The target was tRNA(adenine(34)) deaminase, an enzyme that converts adenosine to inosine at the wobble position of tRNA. The sequence used may cover only one domain. The site lay across helices, strands and a short stretch of loop, and the binder was a 124-residue nanobody. All structures and binding outcomes here were computed, and none was measured in an assay.

Target sequence: MNDEKFMRQAIELSKLAVEHGNEPFGAVLVKDNEVVYTNENQIYTMKDPTFHAEAGLIRRFCMETGIRNLSEYTLYSSCEPCFMCSGAMVWVKLGRLVYAASNLDLEEILEKKGSNCSQMVFEHSNHKPEVCAGILREESINVLKNYFTARRN

Starting nanobody: QVQLQESGGGLVQAGGSLRLSCAASGRTFSIYAVGWFRQAPGKEREFVATVHWNVDITVYADFVKGRFTLSRDNAKNMVYLQMNSLKPEDTAVYYCGASRDVALRRPAEVYDYWGQGTQVTVSS

The two are predicted to dock like this:
Amino acid sequence: MNDEKFMRQAIELSKLAVEHGNEPFGAVLVKDNEVVYTNENQIYTMKDPTFHAEAGLIRRFCMETGIRNLSEYTLYSSCEPCFMCSGAMVWVKLGRLVYAASNLDLEEILEKKGSNCSQMVFEHSNHKPEVCAGILREESINVLKNYFTARRN
Amino acid sequence: QVQLQESGGGLVQAGGSLRLSCAASGRTFSIYAVGWFRQAPGKEREFVATVHWNVDITVYADFVKGRFTLSRDNAKNMVYLQMNSLKPEDTAVYYCGASRDVALRRPAEVYDYWGQGTQVTVSS
């Protein structure tokens, strides 16, 4: 099973997002055990607060390929998708979602009360992906801690 | 500024092989992806394969998977496209392109730097 390989790639993209001046989130899209698209958070460099790694990936991939249904695809995200990104996954009928750090992990780092944001969206939708949580969770948590702890002062 | 120079094109019989090279120079620290595109007469530039400059991620177009392999040598700032089992349909000018965008498999029109191209001709 190649879930750890693809998640490691998503986490590396989350580190590169920080080097590029953005927030630490990365995403990889896979079909038939091959990477077909990648993205990282670009909210600052694109001047678009909605340009998240996941939603941005979905939008660009669909626009560029003409593919509108992602039921045969797996999306690897370094962190659990927010409400917006989870909704995008519903809209494209994503087949499978794998994430490392949860939103609860992130909110704990931010010293905020967290929620299971992706689950809340999927449970209230007509479609939901198969979800595999926690793949390489600690590696992603370390990336989030390094970024958000340094900037909390 | 980044400069790209392709080499390795030529004439080959169907079923044969060629290895294309792309040498990158200049401010290569500013590029995130390097890829190969091709253009047959009367057609638009078509995506072939792209590799991330820093992470071990490669993306291929559906039509070339299994026949082409893309690799890189960062120490030499080189990207290679090994093309096997060539078909007459693969005849085109092959271009090396580089992007400052982090997403792989972007359309040709958003790539930032291009080489001059190298002709690949596959005879039947």

Residues were numbered sequentially along each chain, not by an antibody scheme. In the starting model, the binder's CDR2 lay against target residues Q9, E12, L13, L16, V35, V36 and T38. CDR3 reached the target's H20, Y37, T38, E40, Q42, R60 and E64, and CDR1 touched H20. Each candidate was made by substitution in the running best and compared with it.

The first candidate combined V59F and R106Y. V59, in CDR2, had rested on the target's V35 and V36, while R106, in CDR3, had formed a salt bridge with the target's E64 and lain against its like-charged R60. The predicted outcome was a loss of binding, and the starting design stayed. The candidate could not be placed confidently on the target. Phenylalanine may have crowded the valines, or tyrosine may have cost a useful charge pair, but the two effects could not be separated.

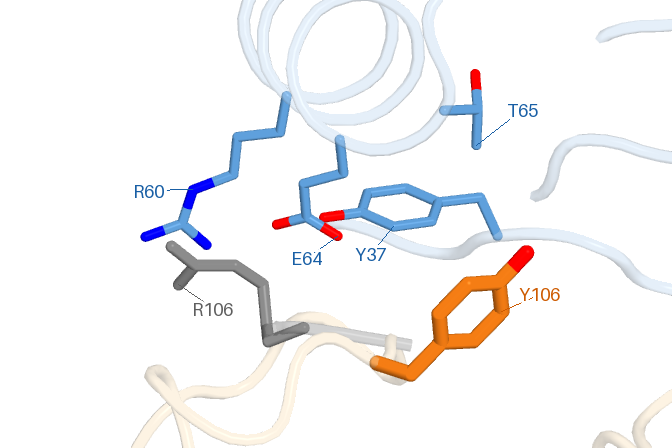
R106Y beside target residues Y37, R60, E64 and T65, with the old side chain in gray, the new one in orange and the target's residues in blue. Throughout, dashed lines are the polar contacts of just the one model drawn; the text counts only contacts that most of the models share.

V102T altered a CDR3 valine that had touched the target's H20, E40 and Q42. Predicted binding with V102T held, and the substitution was not kept. The threonine still met E40 and made a backbone hydrogen bond to the target's T38, but left H20 and Q42. Its similar size and shape probably made this an even trade.

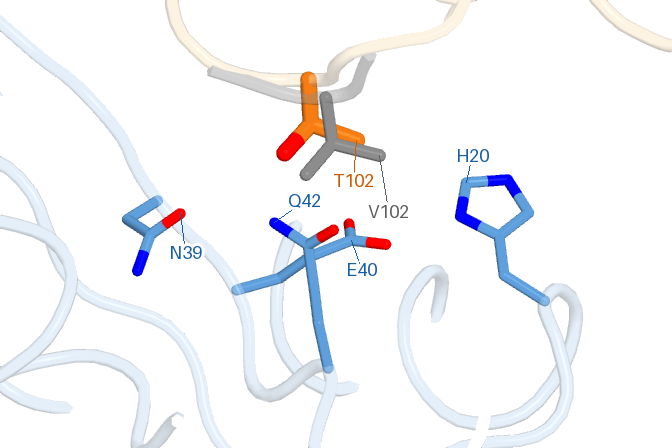
V102T with target residues H20, N39, E40 and Q42.

I57L changed a CDR2 isoleucine nestled among the target's Q9, L13, V35 and T38. In the prediction, this variant underperformed the running best and was dropped. No reliable bound arrangement emerged. Leucine is as hydrophobic as isoleucine but branches farther from the backbone, so shape seemed the likely issue.

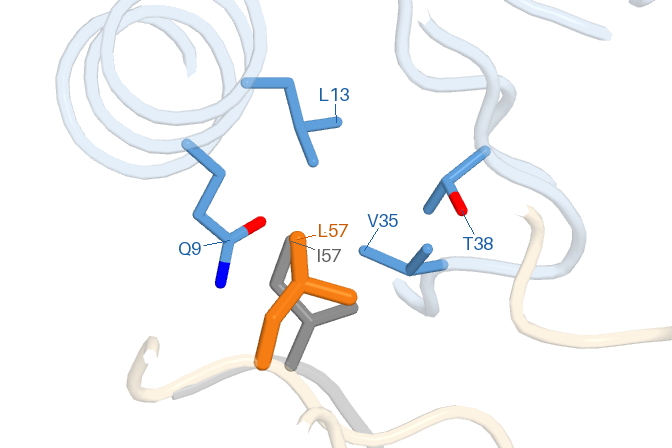
I57L with target residues Q9, L13, V35 and T38.

The next candidate paired N54L with L104Y. N54, in CDR2, had only grazed the target's L16, and L104, in CDR3, had made a backbone hydrogen bond to the target's T38. The computed call was worse, and neither was kept. The binder's position became uncertain. A tyrosine ring might have pushed CDR3 off the target's strand, though losing the polar asparagine could equally have disturbed CDR2.

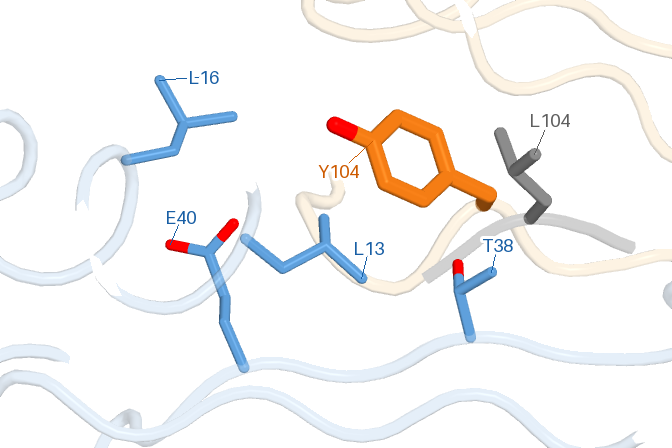
L104Y with target residues L13, L16, T38 and E40.

V102P returned to the valine lying against the target's H20, E40 and Q42. The model's guess was that V102P strengthened binding, and it became the running best. Proline kept the contacts with E40 and Q42 and gave up H20. Since it reached no new partner, the benefit may have come from its ring holding the CDR3 backbone in a suitable shape.

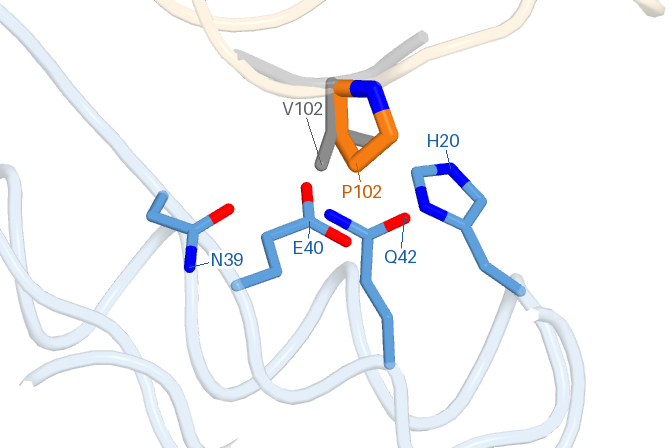
V102P with target residues H20, N39, E40 and Q42.

P102H replaced that proline, which had sat on the target's E40 and Q42. Carrying P102H, the binder was impaired in predicted binding, so proline remained. The histidine leaned on the target's Y37 and N39 and hydrogen-bonded to N39 and the T38 backbone. Meanwhile, the binder's A103 lost Y37, and its L104 lost the backbone hydrogen bond to T38. The larger ring apparently made its contacts at its neighbours' expense, whereas valine, threonine and proline were compact enough to fit.

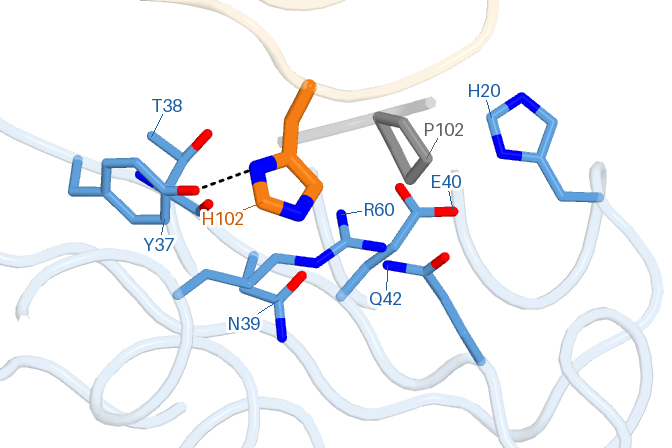
P102H with target residues H20, Y37, T38, N39, E40, Q42 and R60.

D56G removed the side chain of a CDR2 aspartate that had made a backbone hydrogen bond to the target's Q9. The modelled outcome was weaker binding, and D56 was retained. Glycine kept no consistent contact, and a hydrogen bond between the binder's R106 and the target's Y37 also disappeared. Added flexibility may have loosened CDR2 and shifted the binder as a whole.

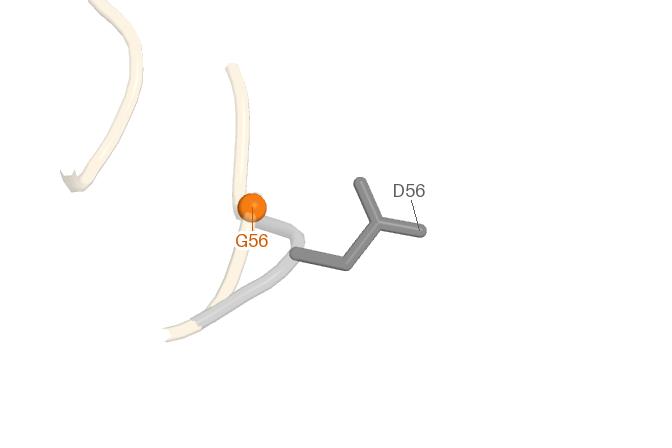
D56G, with no target residue close enough to be drawn.

H52S shortened a CDR2 histidine that had only brushed the target's L13, L16 and E40. Predicted binding with H52S worsened, and it was set aside. The model found no convincing placement. Such light contacts did not explain the result, although the ring may have filled space or supported the loops around it.

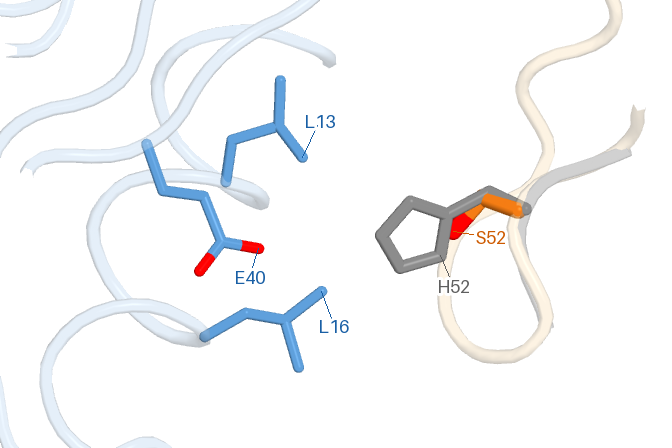
H52S with target residues L13, L16 and E40.

R106N replaced an arginine that, in the running best, had hydrogen-bonded to the target's Y37, lain along its R60 and formed a salt bridge with its E64. The variant's computed binding fell far below the running best, and it was discarded. It had no dependable docked position. Asparagine lacks both the reach and the charge of arginine, which probably outweighed any relief of repulsion from R60. The earlier R106Y candidate had also lacked that charge.

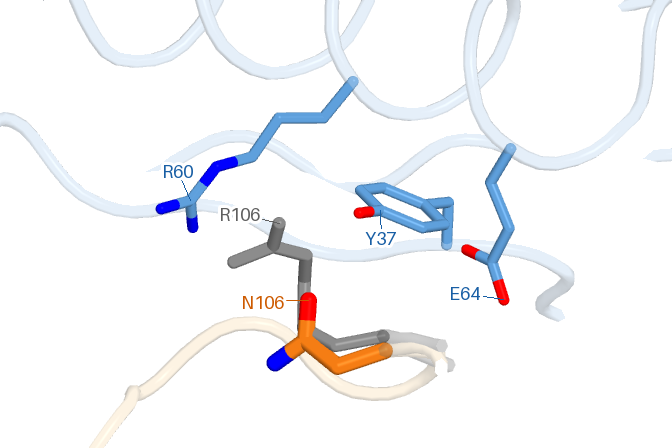
R106N with target residues Y37, R60 and E64.

I57L was then tested on the P102 background, where the isoleucine still lay among the target's Q9, L13, V35 and T38. The predicted call was far worse, and I57 stayed. Again the complex could not be modelled with confidence. The same direction on both backgrounds suggested that this patch suited isoleucine's particular branching.

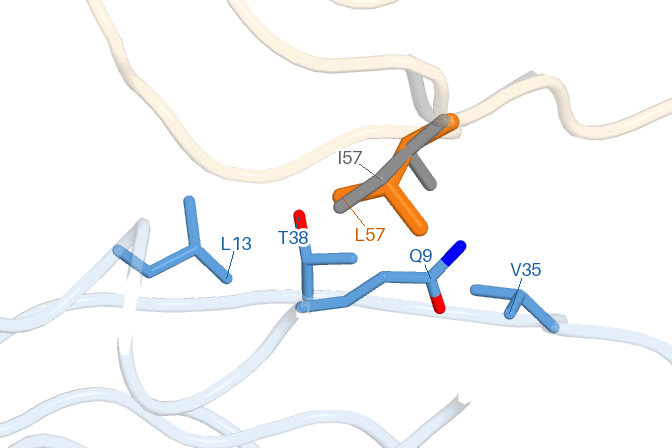
I57L on the P102 background, with target residues Q9, L13, V35 and T38.

R105H changed a CDR3 arginine that had lain against the target's Y37. By the model's estimate, R105H strengthened binding, and it was carried forward. The histidine hydrogen-bonded to the target's Y37 and E64 and pressed against R60 and E64. The binder's R106 left Y37 and R60 and gained a backbone hydrogen bond to E64, while its H52 settled onto the target's L13. A mostly neutral hydrogen-bonding ring may have suited this mixed-charge patch, with less positive charge gathered near R60.

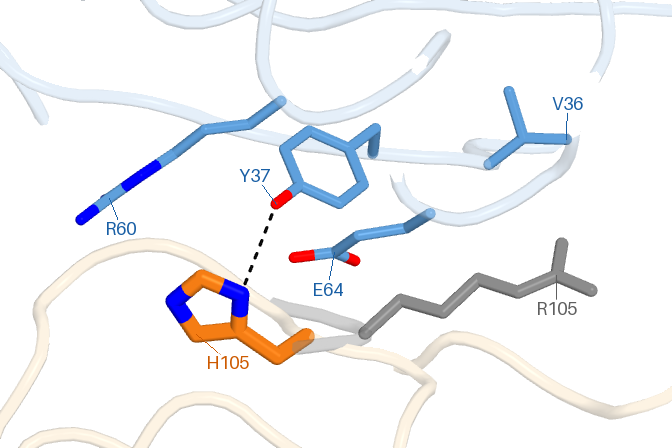
R105H with target residues V36, Y37, R60 and E64.

The following candidate combined F29S with H105R. F29, in CDR1, had made no lasting target contact, while H105 had engaged the target's Y37, R60 and E64. With both substitutions, the binder was improved in predicted binding and became the running best. S29 also stayed off the target. The restored R105 hydrogen-bonded to Y37 and formed a salt bridge with E64, despite lying against R60. The binder's R106 gained the target's T65, and its A103 lost Y37.

This candidate differed from the earlier V102P design only by F29S, which pointed to an indirect benefit from the serine that its contacts did not explain. Histidine at 105 was never tested alongside S29, so the reversion could not be credited on its own.

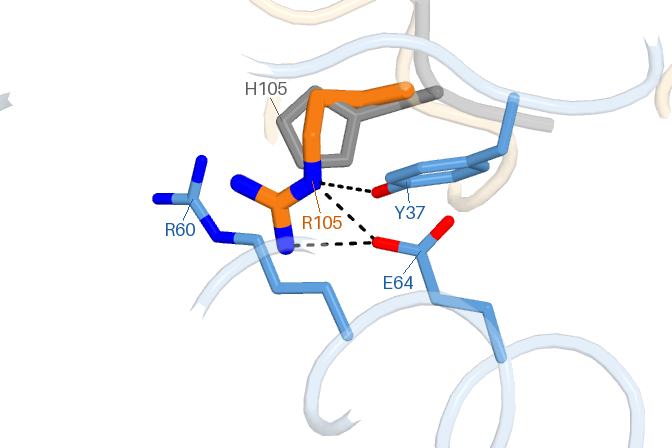
H105R with target residues Y37, R60 and E64.

V55R came together with R105I. V55, in CDR2, had rested on the target's E12, and R105 had spanned the target's Y37, R60 and E64. The predicted outcome was a large loss of binding, and both were dropped. No trustworthy complex was obtained. Isoleucine could offer no side-chain hydrogen bond to Y37 or E64. Arginine at 55 might have paired with E12, but could also have been too bulky or been repelled by the target's nearby K15. Either substitution could have been responsible.

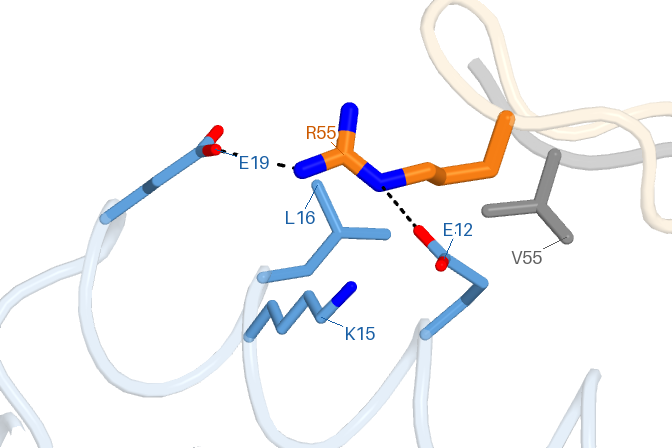
V55R with target residues E12, K15, L16 and E19.

V55K and R105P changed the same positions, the valine on the target's E12 and the arginine at its Y37, R60 and E64. Modelled binding worsened sharply, and the running best stood. The binder's placement was again unresolved. Proline removed the polar side chain and may have distorted CDR3, while lysine put another long cation at 55. Neither was tested alone.

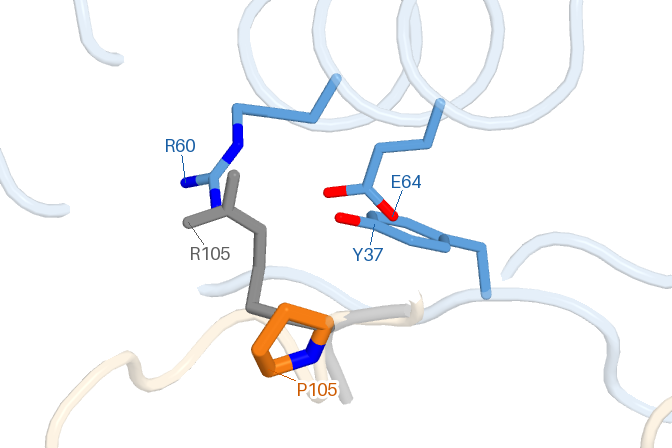
R105P with target residues Y37, R60 and E64.

T58L altered a CDR2 threonine at the fringe of the target's V35. The variant's predicted binding paralleled the running best, and it was not adopted. Leucine likewise only skimmed V35, so the added hydrophobic bulk probably had little to press against.

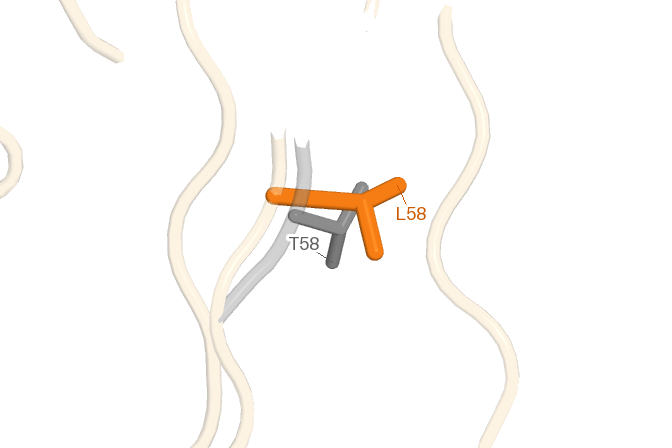
T58L, with no target residue near enough to be drawn.

Y32T replaced a CDR1 tyrosine that had leaned on the target's H20. The computed call was no real difference, and Y32 was kept. Threonine scarcely reached H20. In CDR3, R105 traded its hydrogen bond to the target's Y37 for simple packing and moved off R60, while R106 took up that bond and approached R60. The H20 contact seemed dispensable, and the arginines appeared able to exchange roles.

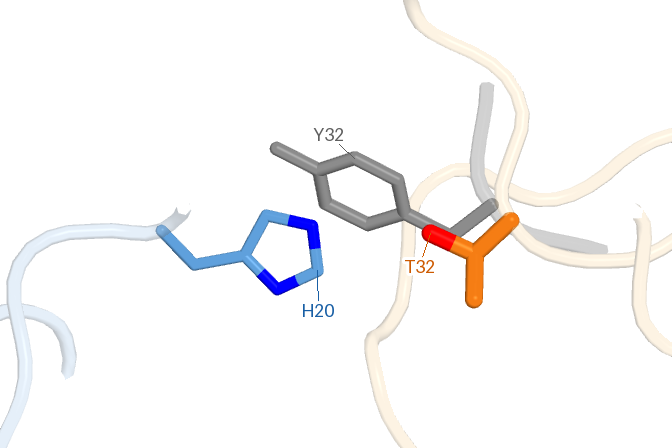
Y32T with target residue H20.

The overall best was the design from the F29S and H105R candidate, differing from the start by F29S and V102P. Its predicted binding was far better than that of the start, and its interface was modelled with moderate confidence.

Final nanobody: QVQLQESGGGLVQAGGSLRLSCAASGRTSSIYAVGWFRQAPGKEREFVATVHWNVDITVYADFVKGRFTLSRDNAKNMVYLQMNSLKPEDTAVYYCGASRDPALRRPAEVYDYWGQGTQVTVSS

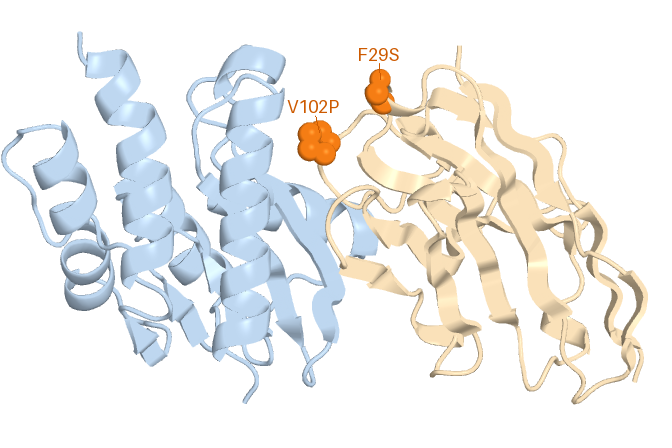
The whole final complex, with the target in pale blue, the binder in pale orange and the side chains that differ from the start as orange spheres.

The predictions favored a binder that held this target with both CDR2 and CDR3. In CDR2, they favored isoleucine at 57 against the target's Q9, V35 and T38, aspartate at 56 by Q9, and histidine at 52 despite its modest contacts. V55 on the target's E12 and V59 on its V35 and V36 also sat in the interface, though they were changed only in paired substitutions.

In CDR3, the predictions favored a compact residue at 102, preferably proline, over the target's E40 and Q42. Beside it, the binder's D101 paired with the target's R60, and its L104 made a backbone hydrogen bond to T38. The target's Y37 and E64 were best met by a hydrogen-bonding side chain at 105, histidine or arginine, and by arginine at 106, with P107 resting on E64. Serine at 29 appeared helpful from outside the interface, while 32 and 58 tolerated the substitutions tried.

The models argued against leucine at 57, glycine at 56, serine at 52, histidine at 102 and asparagine at 106. They also disfavored pairing a long cation at 55 with a nonpolar residue at 105, as well as V59F with R106Y and N54L with L104Y.